User: The target is killer cell lectin-like receptor subfamily G member 1, from Archelosauria: MGYDGRCYYFSNGTRNWNESLEFCSSLDASLVIIKTKSDLEIINRYKEHFYYWIGLAKGAEGWRWVDGSPFTNDIITLENEAPNLNCGYLNTEKIVTIACESLRRWICIRDVNPTFGPSRAAS
The starting antibody Fv is: VH: DVQLVESGGGLVQPGGSRKLSCAASGFTFSKNFMHWVRQAPEKGLEWVAYIFMSDEFKYYADTVKGRFTISRDNPKNTLFLQMTSLRSEDTAMYYCARLGIRGMILHEYMDVWGAGTTVTVSS VL: DIQLTQSPASLAVSLGQRVTISCRASESLSEYGGDELQWYQQKPGQPPKLLIYAVSNLHSGVPARFSGSGSGTDFSLNIHPVEEDDIAMYFCQQHHGHTWTFGGGTKLEIK

Predicted complex (target, then binder):
């Protein structure tokens, strides 16, 4: 499903967070990143009532998206933070933290029209 | 044409070892997850193992765990199954199969199968 | 692990008749995911080939006389009208977590 030069893929099966990331990579994609309200609206339009892994995990420097950018509460908030709950899935309204070995559906995103800038940094 | 060709089967004594190969052609092997499936004479199909794009993610049926090792050589487009501590119940036709993925809703199945190679474990 | 039970184990029918093959899962396949149930055909002396994915979707090149249905724990493969080329074993398959499971198979013969 393409929108604004991006393709979204929604799993029907379940995997843990790391397997889901690798699965997306096999499609030249990554786990989805939610940086704008538009991103969230597109996801909510198509995810129905299921809950999905997204590309958000907690490392040594805190919660970060899989592109390395830090998580901020501007668009959506985290729920249920606790030690060893280091991966995030999207419910209807919030990101819920859970153990990365849990089995969930996942969402991949692939950028079909990459943006290039002077710094060669990925967006 | 997409093709999978297994080799390396034959007669082996109980407790012995054997390494099967599966040569892939007609698709980008390094981007595809691969399976081994076996079928004992006059019996049904039994999933044996699968592997993601690298040796980092590998999974086995309980019946072979600890005795069989799945691996791949991506530059050579070859999938392997190293079998050790072979038992009479390991006698079967061994197939390699490619994980197929389709649609915006990601459905997974085994879309391409080889013709198989027979392993016979007997004294 | 989820077990898949197929019935019948074998059957023989006349050309042109309807065949229904049942696949029952020991647990609902829709828990935490969607119904991911596949059907494979294995003709004598050949490897399996995919017929139907995700319950009811025909794989490319599969004749419309094959169809699939079901949800939860109960699934069916239907063949109508049966042709001589349909002599084969039929297997259902699911995957959950790290494990892939096949049903025991159903042998179809023409009488």
């Amino acid at each position: 499903m393409g929108y604004d030069g991006r393709c979204y893929y929604f799993s029907n099966g379940t995997r843990n967070w790391n397997e889901s990331l690798e699965f997306c990579s096999s499609l030249d994609a990554s786990l989805v990143i939610i940086k704008t309200k538009s991103d969230l609206e597109i996801i909510n339009r198509y995810k129905e009532h299921f809950y999905y892994w997204i590309g958000l995990a907690k490392g040594a420097e805190g919660w970060r998206w899989v592109d390395g950018s830090p998580f901020t509460n501007d668009i959506i908030t985290l729920e249920n933070e606790a030690p060893n709950l280091n991966c995030g899935y999207l419910n209807t309204e919030k990101i819920v933290t859970i153990a990365c070995e849990s089995l969930r559906r996942w969402i991949c995103i692939r950028d079909v029209n990459p943006t290039f800038g002077p710094s060669r940094a990925a967006s | 044409d997409v093709q999978l060709v297994e080799s390396g089967g034959g007669l082996v004594q109980p407790g012995g070892s054997r390494k099967l190969s599966c040569a892939a052609s007609g698709f980008t092997f390094s981007k595809n997850f691969m399976h081994w499936v076996r079928q004992a004479p006059e019996k049904g199909l039994e999933w044996v193992a699968y592997i993601f794009m690298s040796d980092e993610f590998k999974y086995y049926a309980d019946t072979v765990k600890g005795r069989f090792t799945i691996s791949r050589d991506n530059p050579k487009n070859t999938l392997f199954l190293q079998m050790t501590s072979l038992r009479s119940e390991d006698t079967a036709m061994y197939y390699c199969a490619r994980l197929g993925i389709r649609g915006m809703i990601l459905h997974e199945y085994m879309d391409v199968w080889g013709a198989g190679t027979t392993v016979t474990v007997s004294s | 692990d989820i077990q898949l039970t197929q019935s019948p184990a074998s059957l023989a029918v006349s050309l042109g008749q309807r065949v229904t093959i049942s696949c029952r899962a020991s647990e609902s396949l829709s828990e935490y995911g969607g119904d991911e149930l596949q059907w494979y055909q294995q003709k004598p002396g050949q490897p399996p080939k995919l017929l139907i994915y995700a319950v009811s979707n025909l794989h490319s090149g599969v004749p419309a006389r094959f169809s699939g249905s079901g949800s939860g724990t109960d699934f069916s493969l239907n063949i109508h009208p049966v042709e001589e080329d349909d002599i084969a074993m039929y297997f259902c398959q699911q995957h959950h977590g790290h494990t892939w499971t096949f049903g025991g198979g159903t042998k179809l013969e023409i009488k």
Where do they meet?

Model: The site spans the target's helix from Asn18 to Leu27, the strand around Phe10, and loop residues including Asn12, Arg15 and Asp28. All structures and outcomes here are computed, not measured. Numbering is sequential along each chain. Binder residues carry HC or LC, for heavy or light chain; the rest are the target's.

User: LC Gly34, in CDR-L1, makes a backbone hydrogen bond with Asn12. What does LC p.Gly34Asn do?

Model: It is expected to help, and becomes the incumbent. The asparagine both hydrogen-bonds to Asn12 and rests against it, probably supplying polar contact surface that glycine lacks.

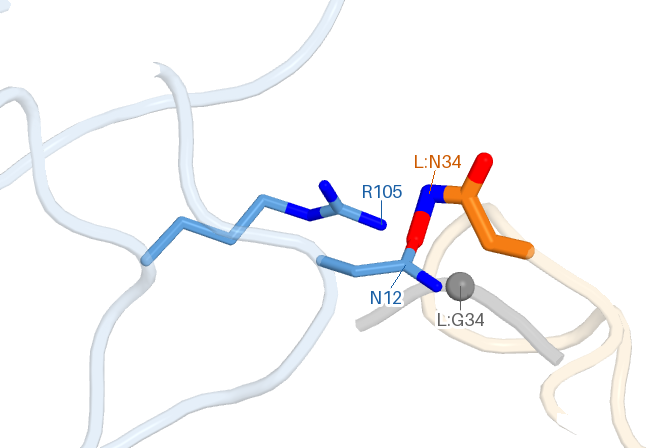
LC p.Gly34Asn near Asn12 and Arg105, with old side chains gray, new ones orange and target residues blue. Each close-up shows one of several predicted models, with close polar atoms joined by dashes; the text follows the consensus of the predictions, so the two can differ.

User: Consider HC p.Gly100Arg/p.Met104Tyr/p.Leu106Val/p.Glu108Ile, in CDR-H3. HC Gly100 has no steady contact; HC Met104 touches Met1, Phe10 and Tyr46; HC Leu106 nestles among Tyr9, Phe10, Ser11, Phe23 and Leu27; HC Glu108 pairs with Arg15 and touches Phe23.

Model: Predicted binding is sharply reduced, and the pose shifts. The valine keeps only Phe10, the tyrosine loses Tyr46, the isoleucine cannot form the salt bridge, and the arginine finds no partner. Lost packing and charge pairing are plausible causes, though no replacement is isolated.

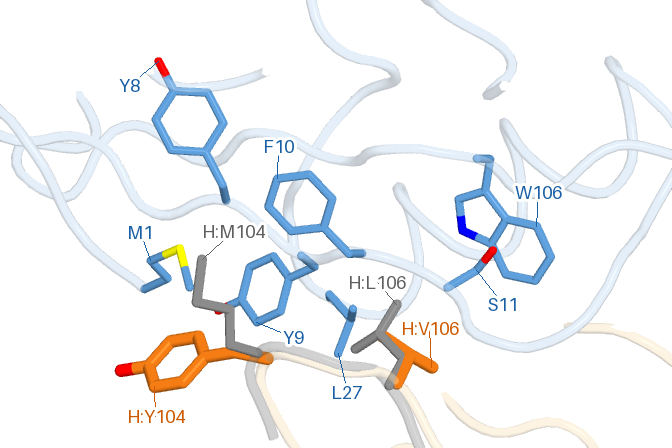
HC p.Met104Tyr/p.Leu106Val with Met1, Tyr9, Phe10 and Leu27.

User: And HC p.Phe52Tyr/p.Ile101Val? HC Phe52 lies against Arg15, Glu19 and Glu22, and HC Ile101 against Phe23 and Leu27.

Model: This mutant is favored by the calculation and takes over. The tyrosine hydrogen-bonds to Arg15 while retaining both glutamates, and the valine keeps the same partners. A hydroxyl may suit this charged patch, but the credit belongs to the pair.

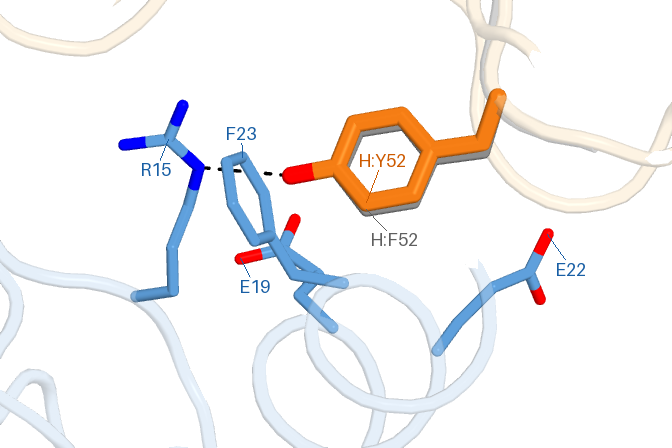
HC p.Phe52Tyr beside Arg15, Glu19, Glu22 and Phe23.

User: HC Phe57 covers Asn18, Glu19 and Glu22, while LC Gly33 grazes Asn12 and Arg105. How does HC p.Phe57Arg with LC p.Gly33Leu fare?

Model: Predicted binding is essentially unchanged, so the incumbent stays. The arginine forms a salt bridge with Glu22, and the leucine only skims the target. Perhaps an exposed ion pair is worth no more than the ring contact it replaces.

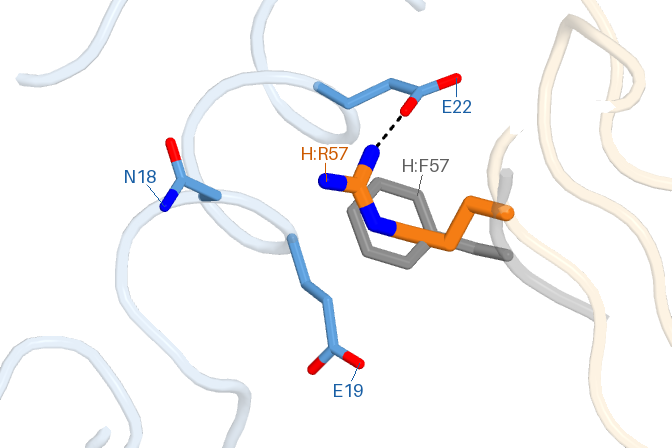
HC p.Phe57Arg with Asn18, Glu19 and Glu22.

User: What about LC p.Tyr32Gly? The tyrosine has a backbone hydrogen bond to Arg105.

Model: The calculation finds little difference, and it is not kept. The bond survives with glycine, suggesting that the ring contributes little.

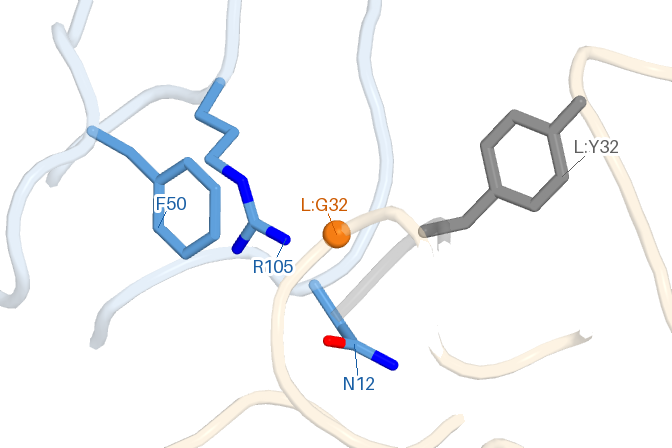
LC p.Tyr32Gly near Asn12, Phe50 and Arg105.

User: LC Leu29 has no lasting target contact. Does LC p.Leu29Ile matter?

Model: The mutant is level with the incumbent, which remains. Isoleucine makes no steady contact either, as expected for a conservative swap away from the interface.

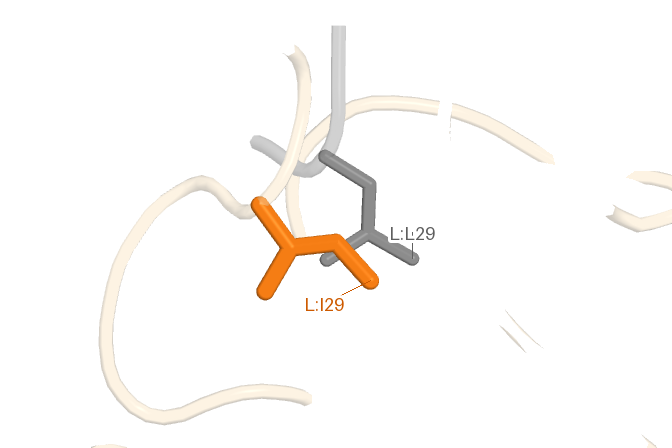
LC p.Leu29Ile, with no target residue close enough to draw.

User: Take HC p.Met53Thr/p.Glu56Arg/p.Leu99His with LC p.Glu31Tyr. HC Met53 touches Glu22, Ser25 and Ser26, with a backbone bond to Glu22. HC Glu56 sits near the like-charged Glu22, HC Leu99 brushes Phe23, and LC Glu31 has no steady partner.

Model: The combination is superior by the score, and all four replacements are carried forward. The threonine adds a hydrogen bond to Glu22, as does neighboring HC Ser54. The arginine merely brushes Asn18 and Glu22, the histidine brushes Arg120, and the tyrosine stays unengaged. Small hydroxyl donors around the carboxylate may explain the gain, though these changes are not separated here.

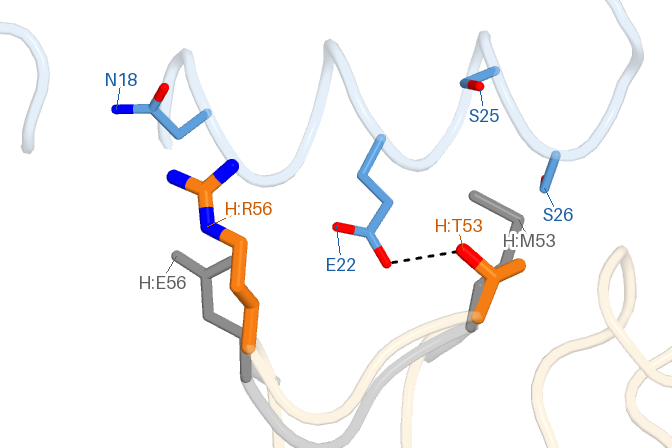
HC p.Met53Thr/p.Glu56Arg with Asn18, Glu22, Ser25 and Ser26.

User: HC Phe33, in CDR-H1, rests on Phe23 and Ser26, and HC Arg56 lightly meets Asn18 and Glu22. What follows from HC p.Phe33Val/p.Arg56Lys?

Model: The mutant is far less likely to bind, by the model. The valine loses hold of the target, and HC Lys31 loses its bond to Ser25. Since the lysine at HC 56 stays peripheral, the missing ring is the likelier cause.

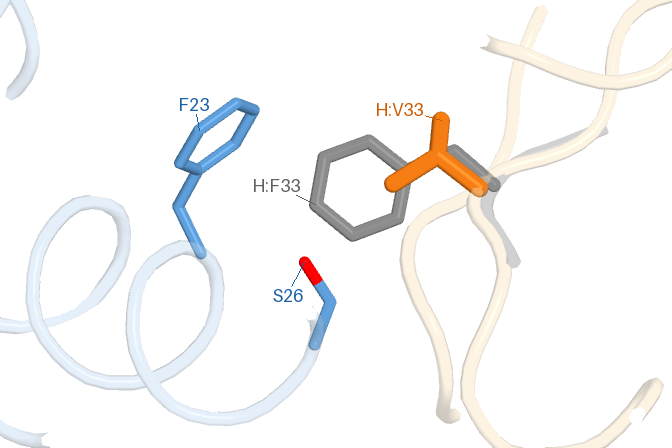
HC p.Phe33Val opposite Phe23 and Ser26.

User: What of HC p.Leu106Ala alone? The leucine reaches Tyr9, Phe10, Ser11, Phe23 and Leu27.

Model: It is expected to hurt. Alanine preserves the backbone bond with Phe10 but sits only against Phe23, presumably leaving this largely hydrophobic pocket underfilled.

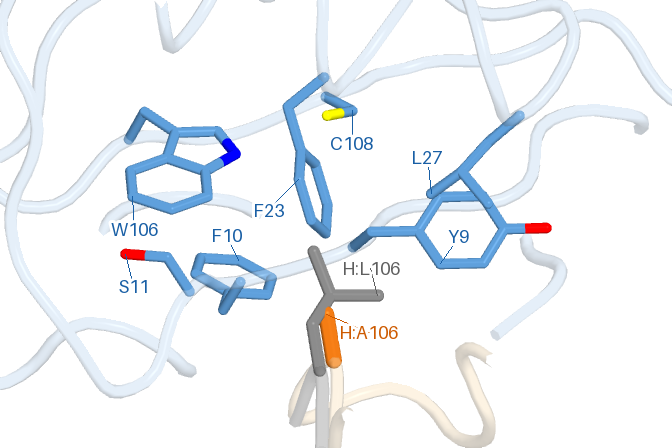
HC p.Leu106Ala amid Tyr9, Phe10, Ser11, Phe23 and Leu27.

User: And HC p.Tyr59Asn/p.Leu106Pro? HC Tyr59 hydrogen-bonds to Glu19, and HC Leu106 occupies that pocket, backbone-bonded to Phe10.

Model: The calculation strongly disfavors it. Proline, which lacks a backbone NH, loses the Phe10 bond and retains only Phe23. The shorter asparagine scarcely reaches Glu19, and LC His98 also loses its bond there. Both replacements may contribute.

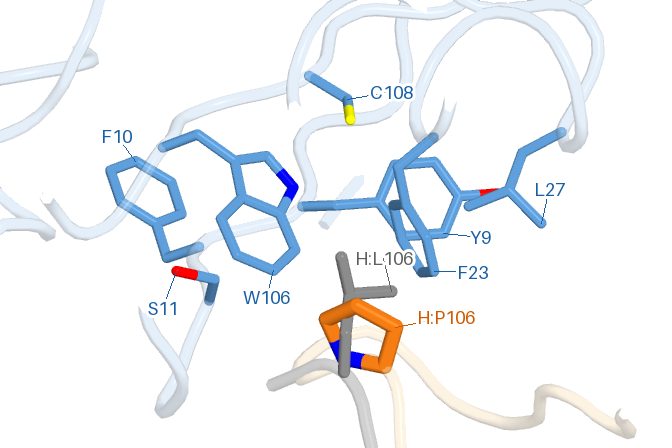
HC p.Leu106Pro with Tyr9, Phe10, Phe23 and Leu27.

User: How about HC p.Asn32His/p.Tyr52Phe/p.Arg102Lys/p.Met104Phe? HC Asn32 touches Arg120, HC Tyr52 bonds to Arg15, HC Arg102 grazes Ser119, and HC Met104 lies on Met1 and Phe10.

Model: Predicted binding holds about steady, and the incumbent stands. The histidine and lysine have no stable partners. HC Phe104 keeps Met1 and the backbone bond to Phe10, while HC Phe52 lies against Arg15 without a hydrogen bond. That hydroxyl thus seems dispensable, unless other changes compensate.

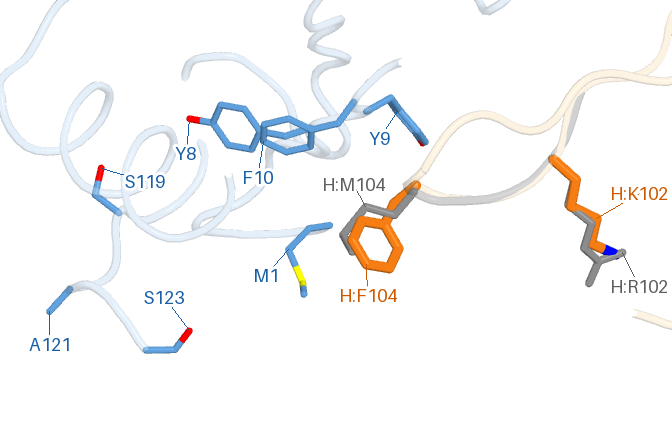
HC p.Arg102Lys/p.Met104Phe near Met1, Phe10 and Ser119.

User: Now HC p.Lys31Arg/p.Arg102Gln/p.Leu106Ile with LC p.His98Trp. HC Lys31 bonds to the Ser25 backbone and pairs with Asp28; HC Arg102 skims Ser119; HC Leu106 fills its pocket; LC His98 touches Arg15 and bonds to Glu19.

Model: This mutant is inferior by the score. The arginine keeps Asp28 but loses Ser25, the isoleucine misses Leu27, and the glutamine has no steady contact. The tryptophan gives up Arg15 and Glu19 for the target's Leu103. The lost hydrogen bonds could be responsible, but the blame cannot be apportioned.

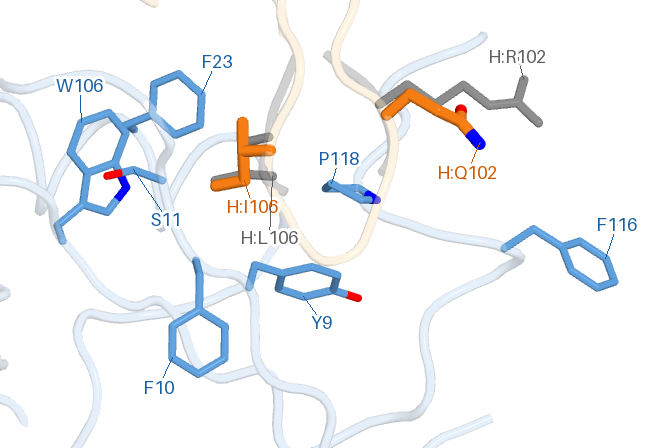
HC p.Arg102Gln/p.Leu106Ile with Tyr9, Phe10, Phe23 and Pro118.

User: HC Arg56 makes glancing contact with Asn18 and Glu22. What does the reversion HC p.Arg56Glu do?

Model: It is neutral by the score and is not adopted. Glutamate again sits near Glu22, yet the like charges apparently cost little. The earlier four-replacement gain therefore probably comes from its other members.

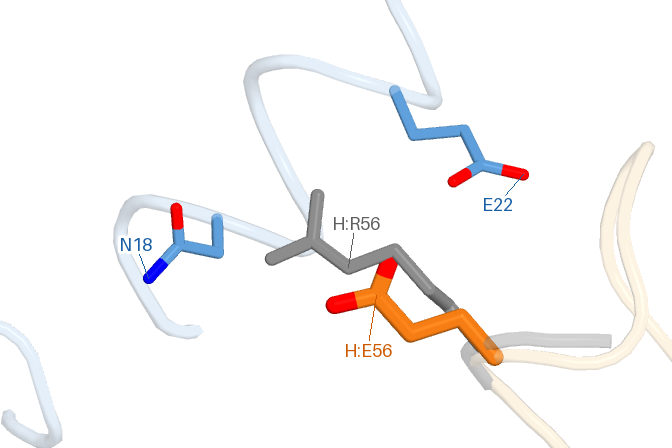
HC p.Arg56Glu near Asn18 and Glu22.

User: And HC p.Lys31Phe, where the lysine engages Ser25 and Asp28?

Model: Predicted binding is reduced. Phenylalanine only brushes Ser26 and can supply neither the hydrogen bond nor the salt bridge, so the end of this helix appears to prefer a positively charged donor.

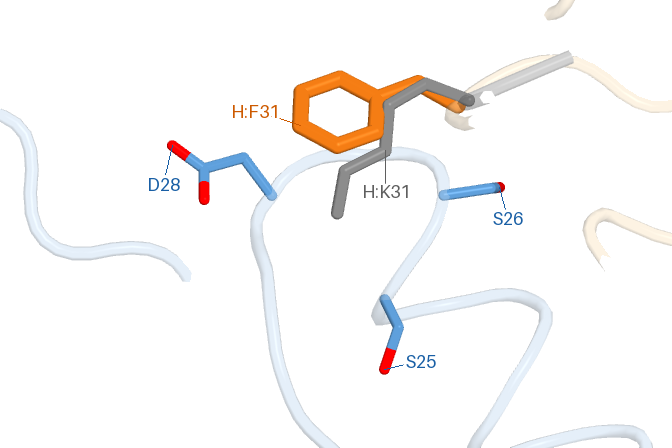
HC p.Lys31Phe with Ser25, Ser26 and Asp28.

User: HC Phe33 contacts Phe23 and Ser26, and HC Ile105 contacts Asn12. What happens with HC p.Phe33Tyr/p.Ile105Trp?

Model: The pair is disfavored by the calculation. The tyrosine keeps both partners and adds a bond to the Phe23 backbone, while the tryptophan trades Asn12 for Phe10. However, HC Thr53 and HC Ser54 lose their backbone bonds to Glu22, and HC Thr53 leaves Ser26. Either larger side chain might disturb the fit of CDR-H2.

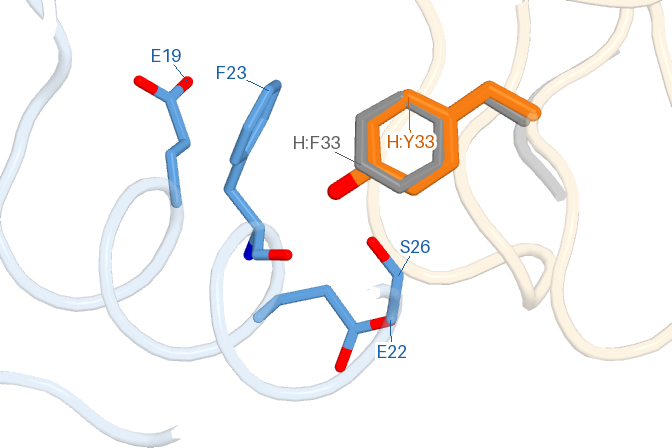
HC p.Phe33Tyr with Glu19, Glu22, Phe23 and Ser26.

User: Which design comes out best overall?

Model: The incumbent carrying HC p.Phe52Tyr/p.Met53Thr/p.Glu56Arg/p.Leu99His/p.Ile101Val and LC p.Glu31Tyr/p.Gly34Asn. Its modelled interface is confident, and predicted binding is greatly improved over the start.
Its sequence is: VH: DVQLVESGGGLVQPGGSRKLSCAASGFTFSKNFMHWVRQAPEKGLEWVAYIYTSDRFKYYADTVKGRFTISRDNPKNTLFLQMTSLRSEDTAMYYCARHGVRGMILHEYMDVWGAGTTVTVSS VL: DIQLTQSPASLAVSLGQRVTISCRASESLSYYGNDELQWYQQKPGQPPKLLIYAVSNLHSGVPARFSGSGSGTDFSLNIHPVEEDDIAMYFCQQHHGHTWTFGGGTKLEIK

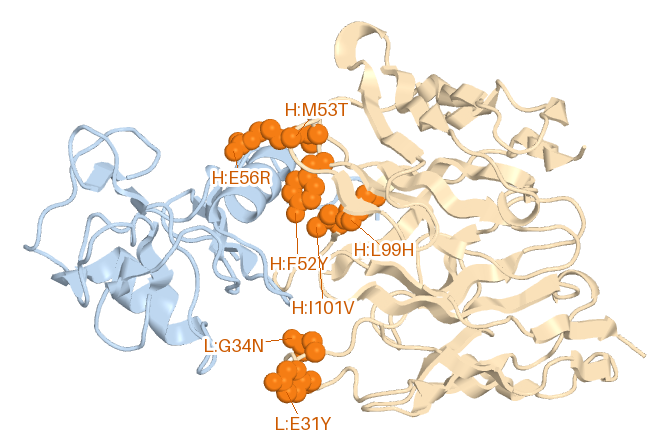
The final complex, target pale blue and binder pale orange, with side chains that differ from the start as orange spheres.

User: What does this target want from a binder?

Model: The predictions favor a hydrophobic center with a polar rim. At the center, leucine at HC 106 fills the pocket between strand and helix, phenylalanine at HC 33 meets Phe23, and HC 104 and HC 106 bond to the Phe10 backbone.

On the rim, they favor lysine at HC 31 for Ser25 and Asp28, and asparagine at LC 34 for Asn12. With evidence only from combined replacements, they also favor small hydroxyl residues at HC 53 and HC 54 for Glu22, HC Tyr59 and LC His98 for Glu19, and HC Glu108 for Arg15. Either tyrosine or phenylalanine appears workable at HC 52, while HC 56, LC 29 and LC 32 tolerate the swaps tried singly.

The predictions argue against shrinking HC 106 or putting proline there, removing the ring at HC 33, enlarging HC 33 and HC 105 together, and trading the rim's hydrogen bonds and salt bridges for hydrophobic bulk.